Biochemist: The target is a VapC family toxin from a type II toxin-antitoxin system of Gammaproteobacteria: MSHYLIDSHILIWWLSNAANLNTNIKQIIENQDNTIWVSVATIWEIGIKQNLGKLNISEDLLAAINDEDFKILRINEHHANYAAKLPLHHKDPFDRMLIAQATIENIPIISQDDIFHQYLPFPFLNNLGT

The starting binder is a nanobody, numbered sequentially rather than by an antibody scheme: QVQLQESGGGLVQPGGSLRLSCAASGDTSSIKRVGWYRQSPGKQRELVATIGKSGWTIHVYSVKGRFTISRENAKNAWYLQMNSLKPEDTGVYYCHAVLGELGESWGQGTQVTVSS

Where does it sit?

Structural biologist: It covers the target's helical Trp14 to Ser16, neighboring Asn17, the stretch from Asn56 to Ser58, and a helix bearing Ala63, Ala64, Asp67 and Glu68. Every structure here, and every gain, loss or tie, is a computational estimate rather than a measurement. Residues belong to the binder unless I assign them to the target.

Biochemist: Take H96N and E101G, in CDR3. His96 hydrogen-bonds to target Asn17, while Glu101 grazes target Glu30, Asn31 and Gln32. Does predicted binding survive intact?

Structural biologist: Yes, and it improves, making this the running best. Asn96 only brushes target Asn17, but the Gly101 backbone hydrogen-bonds to target Glu30, and Leu102 gains contact with target Trp14. Removing an acid beside an acid may help, though neither mutation is isolated.

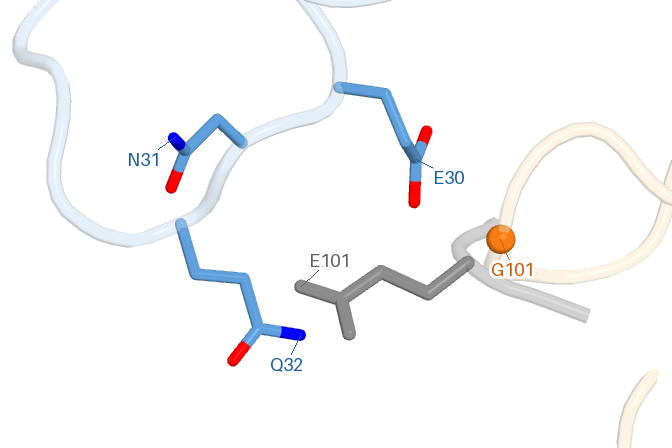
E101G beside target Glu30, Asn31 and Gln32, with the old side chain gray, the new one orange and target residues blue. Throughout, dashed lines are the polar contacts of just the one model drawn; the text counts only contacts that most of the models share.

Biochemist: In CDR2, Ile58 rests against target Leu15 and Ile57, while Gly101 has that backbone bond. Is predicted binding worse or better with I58V and G101D?

Structural biologist: Much worse. Asp101 keeps the bond, but Val58 loses target Leu15 and Leu102 loses target Trp14. Thinner hydrophobic contact and renewed charge repulsion probably outweigh small gains elsewhere.

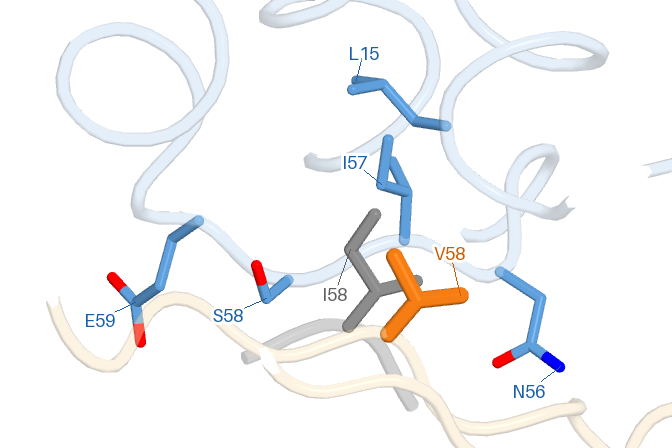
I58V with target Leu15 and Ile57.

Biochemist: S54N and I58Y change that same isoleucine and a serine whose backbone and side chain hydrogen-bond to target Asp67. True or false: this design is predicted to bind less tightly than the running best.

Structural biologist: True, by a wide margin, and no reliable pose emerges. Either larger side chain might crowd its site, but there are no contacts to check.

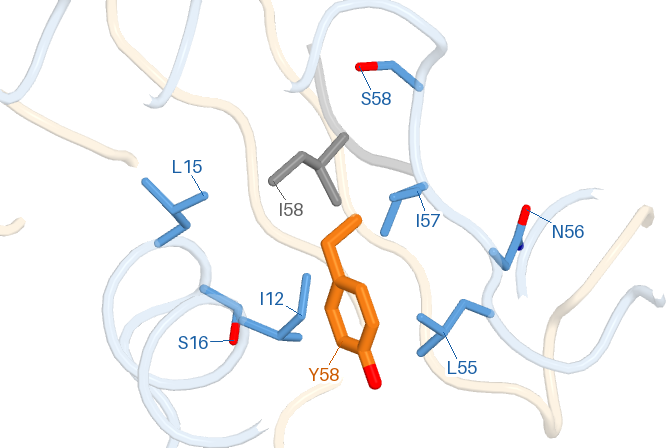
I58Y with target Leu15, Ser16 and Ile57.

Biochemist: Thr50 just reaches target Leu15, and His59 skims target Asn56 to Glu59. Does modelled binding hold up under T50I and H59N?

Structural biologist: It does, and strengthens, so both carry forward. Ile50 and Ile58 now lean on target Ser16, Asn59 pairs backbones with target Ser58, and Lys32 gains a salt bridge to target Glu30. Tyr37 loses its bond to target Ser16, but a snugger CDR2 seems to compensate.

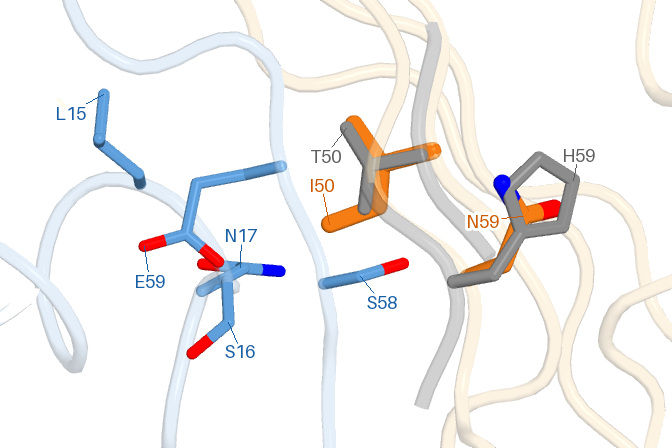
H59N and T50I with target Leu15, Ser16 and Ser58.

Biochemist: Arg33, in CDR1, forms a salt bridge with target Glu68, and Ser54 holds target Asp67. Do R33Y and S54Y make expected binding worse or better?

Structural biologist: Far worse, with no trustworthy placement. Plausibly, bulky neutral rings cannot replace a positive charge and a compact hydroxyl against this acidic helix.

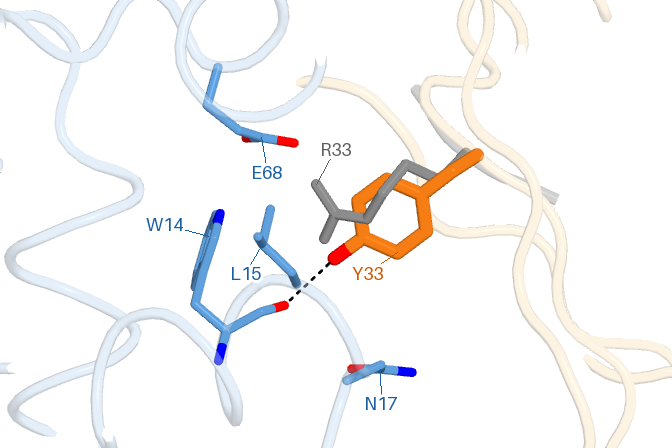
R33Y with target Trp14 and Glu68.

Biochemist: Now N96R and G101Y, where Asn96 brushes target Asn17 and Gly101 bonds to target Glu30. True or false: predicted binding falls below the running best.

Structural biologist: True. Arg96 lies against target Asn17, but Tyr101 loses the backbone bond and merely grazes target Gln32. Lys32 loses its bridges to target Glu30 and Glu68, and Trp56 its packing against target Asp67, suggesting that the added bulk shifts the binder.

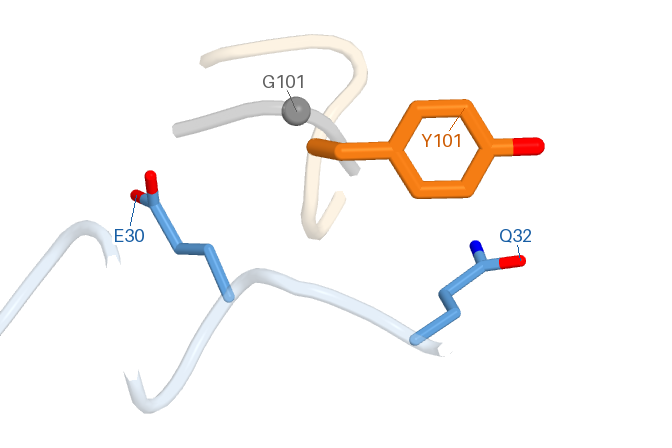
G101Y with target Glu30 and Gln32.

Biochemist: Consider R33T, I50N, G100V and L102I. Arg33 bridges to target Glu68, Ile50 meets target Ser16, Gly100 grazes target Glu30, and Leu102 nestles among target Trp14, Lys26, Gln27 and Glu30. Does computed binding survive?

Structural biologist: No, it weakens sharply, and the pose is uncertain. Losing the arginine's charge could matter, but these mutations cannot be disentangled.

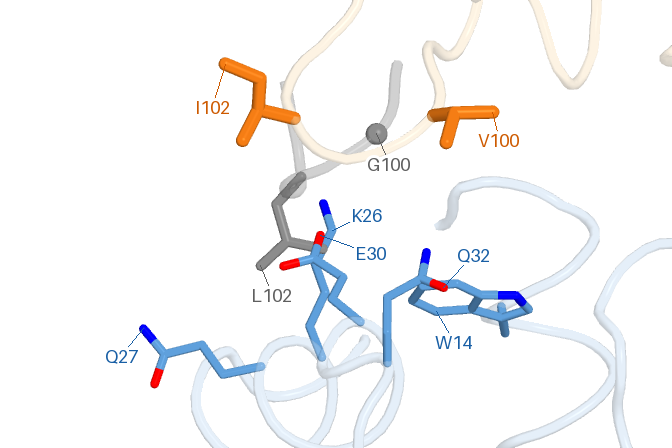
L102I and G100V with target Trp14, Lys26, Gln27 and Glu30.

Biochemist: R33Q, S54V, W56Y and I58L also touch Arg33's bridge and Ser54's bonds. Trp56 covers target Leu15, Ala63 and Ala64 and hydrogen-bonds to target Asp67; Ile58 contacts target Leu15, Ser16, Ile57 and Glu59. Worse or better, as predicted?

Structural biologist: Much worse. Gln33 bonds to the backbone of target Leu15 but forms no salt bridge, and neither Val54 nor Tyr56 offers target Asp67 a side-chain hydrogen bond. Leu58 keeps most of its contacts, while Leu102 leaves target Trp14. I suspect the loosened hold on the acidic helix.

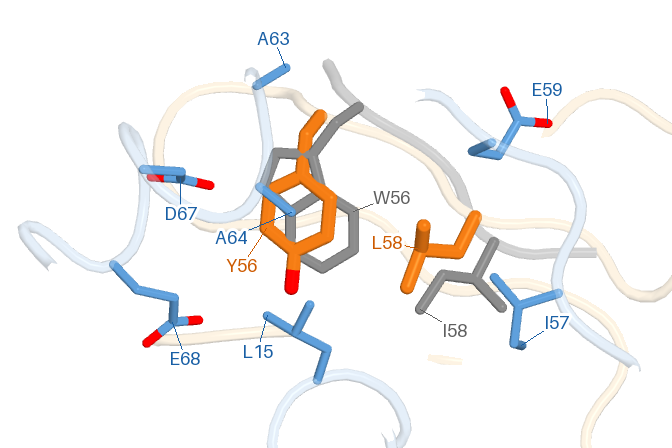
W56Y and I58L with target Leu15, Ile57, Ala63, Ala64 and Asp67.

Biochemist: With Ile50 against target Ser16 and Gly100 near target Glu30, true or false: I50K with G100P lowers predicted affinity.

Structural biologist: True, and heavily. Both new residues keep those contacts, but Lys32 loses target Glu68 and Val98 loses target Asn17. A confined charge or a stiffened loop might be responsible.

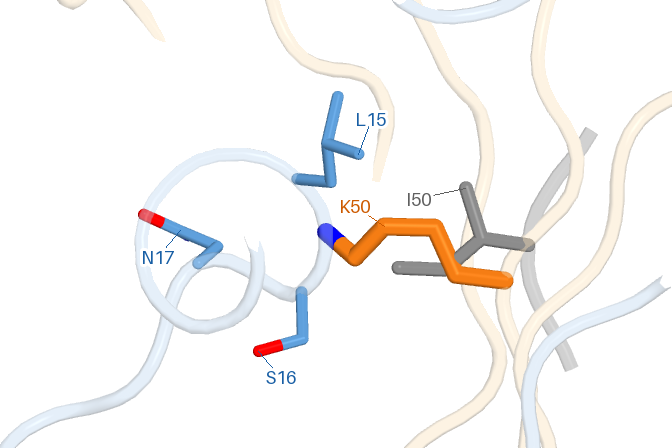
I50K with target Leu15, Ser16 and Asn17.

Biochemist: Next come K32L, I50V, T57D and G101E. Lys32 bridges target Glu30 and Glu68, Thr57 skims target Ser58 to Asp60, and Ile50 and Gly101 sit as before. Does modelled binding stay intact?

Structural biologist: No, it drops steeply. Val50 retains target Ser16, Asp57 gains backbone bonds to target Ser58, and Glu101 moves to target Asn31 and Gln32. But Leu32 makes no lasting contact, and Leu102 loses target Trp14, Lys26 and Gln27. Removing a base while adding acids probably suits this acidic surface poorly.

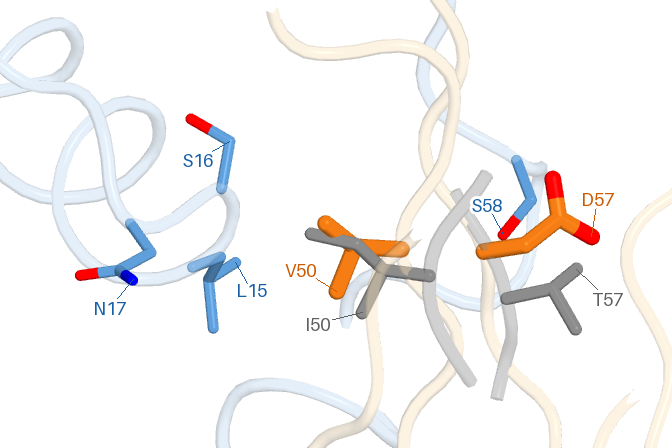
T57D and I50V with target Ser16 and Ser58.

Biochemist: Gly52 lies just within reach of target Asp67, and Gly101 bonds to target Glu30. Is expected binding worse or better with G52N and G101A?

Structural biologist: Far worse, without a dependable pose. Perhaps one of these sites needs glycine's small size or backbone freedom.

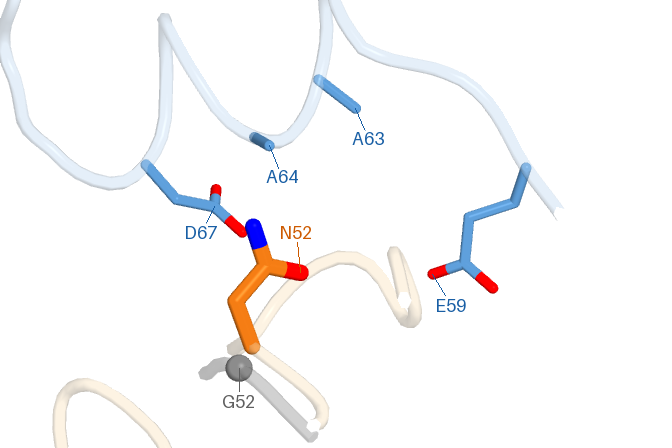
G52N with target Ala63, Ala64 and Asp67.

Biochemist: Take T28V, K32R, I58L and G100Y. Thr28 has no stable contact, Lys32 has both bridges, Ile58 lies over target Leu15, Ser16, Ile57 and Glu59, and Gly100 grazes target Glu30. True or false: predicted binding is weaker.

Structural biologist: False; it is tighter, and this becomes the running best. Arg32 keeps both bridges and adds contact with target Trp14, while Leu58 settles against target Ser16, Leu55 and Ile57. Val28 and Tyr100 add no visible contact. Arginine's broad, flat tip may help, though credit stays shared. I58L's earlier setback probably came from its companions.

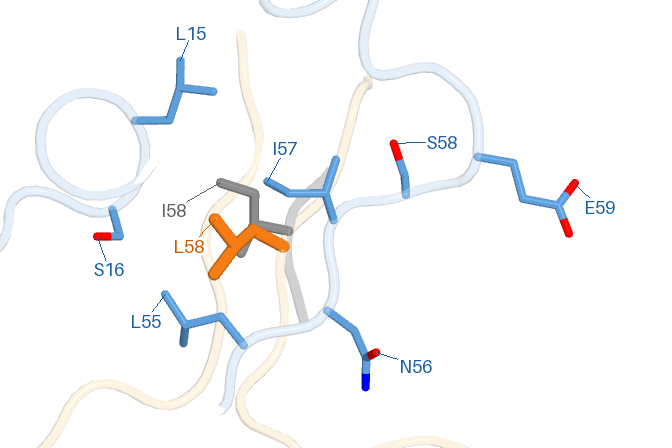
I58L with target Ser16, Leu55 and Ile57.

Biochemist: Thr57 now makes backbone hydrogen bonds with target Ser58, and Ile50 still meets target Ser16. Does computed binding withstand I50W and T57S?

Structural biologist: No, it weakens greatly. Trp50 bonds to the backbone of target Ser16 and reaches target Asn17, but Ser57 loses its bonds. Arg32, Tyr37 and Leu58 lose target Trp14, Asn17 and Ser16, respectively. The large ring may wedge the surfaces apart.

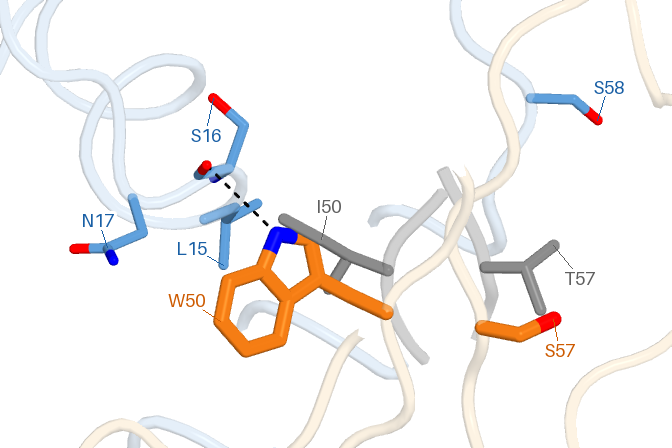
I50W and T57S with target Ser16, Asn17 and Ser58.

Biochemist: T57K changes that threonine too, and V98A trims a valine resting on target Asn17. Is predicted binding worse or better?

Structural biologist: Neither; it is about unchanged, so the running best stays. Lys57 exchanges target Ser58 for a backbone bond to target Asp60, which may be an even trade. Weaker contact between Ala98 and target Asn17, and Tyr37's lost bond there, seem affordable.

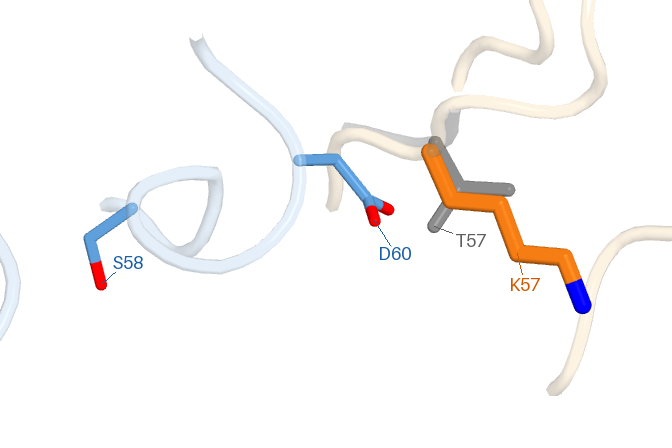
T57K with target Ser58 and Asp60.

Biochemist: Pair T57K with G103R instead, where Gly103 has no consistent target contact. True or false: modelled binding is looser than the running best's.

Structural biologist: False; it is roughly equal, and neither mutation is kept. Lys57 makes the same exchange, and Arg103 finds no partner. Positive charge alone apparently offers little.

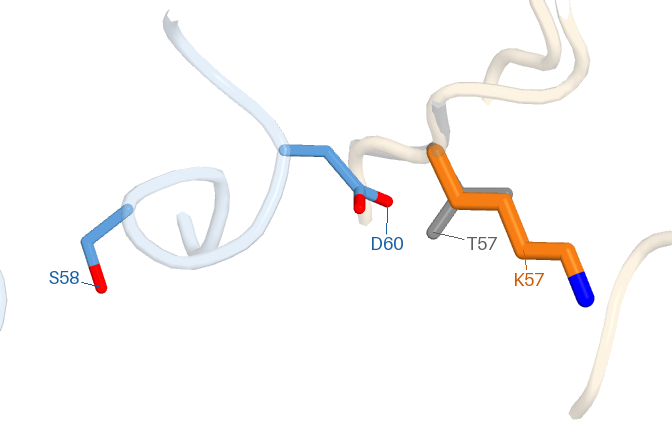
T57K near target Ser58 and Asp60.

Biochemist: Arg33 bonds to the backbone of target Trp14 and bridges to target Glu68, while Ile50 covers target Ser16. Does predicted binding survive R33D and I50V?

Structural biologist: No, it falls drastically, leaving no credible pose. Aspartate would likely repel target Glu68, although the smaller valine may contribute.

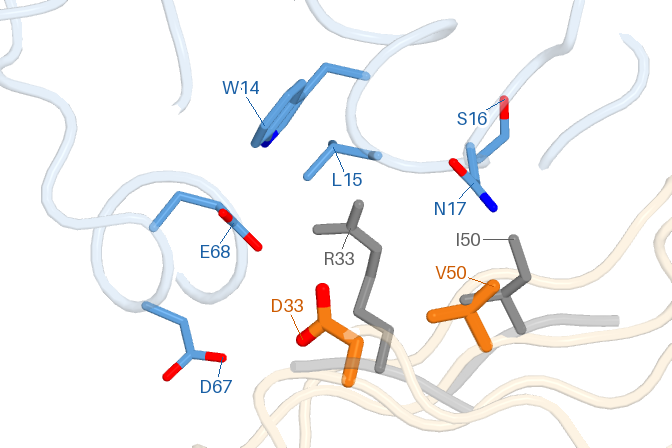
R33D and I50V with target Trp14, Ser16 and Glu68.

Biochemist: And I50T with G101L, at the contacts with target Ser16 and Glu30? Is expected binding worse or better?

Structural biologist: Worse. Leu101 keeps the backbone bond and Leu47 picks up target Ser16, but Thr50 only grazes target Leu15. Lost isoleucine packing is a plausible cause, though leucine's bulk cannot be excluded.

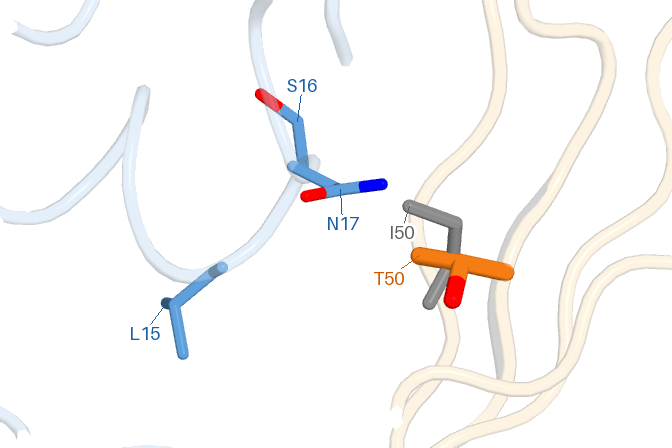
I50T with target Leu15, Ser16 and Asn17.

Biochemist: Which design comes out best overall?

Structural biologist: The one carrying T28V, K32R, T50I, I58L, H59N, H96N, G100Y and E101G. It is predicted to bind far better than the start, with a confidently modelled interface: QVQLQESGGGLVQPGGSLRLSCAASGDVSSIRRVGWYRQSPGKQRELVAIIGKSGWTLNVYSVKGRFTISRENAKNAWYLQMNSLKPEDTGVYYCNAVLYGLGESWGQGTQVTVSS

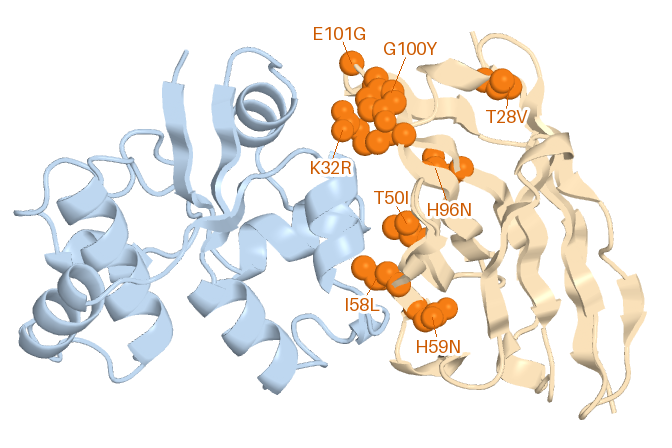
The whole final complex, with the target pale blue, the binder pale orange and side chains that differ from the start as orange spheres.

Biochemist: So what does this target want from a binder?

Structural biologist: The predictions favor positive side chains facing its acids: Arg32 for target Glu30 and Glu68, and Arg33 for target Glu68. Target Asp67 suits the hydrogen bonds of small Ser54 and of Trp56, whose ring also covers target Leu15, Ala63 and Ala64. Medium-sized hydrophobic residues fill in, with Ile50 and Leu58 around target Ser16 and Leu102 against target Trp14. Backbone bonds from positions 57, 59 and 61 line the target's Lys54 to Ser58 stretch, and Gly101 supplies one to target Glu30.

The predictions argue against replacing Arg33 or Ser54, shrinking or enlarging Ile50, and putting side chains on Gly101 or possibly Gly52. Lysine at 57, alanine at 98 and arginine at 103 appear tolerated. Since mutations always came in groups, each single-position preference remains an inference.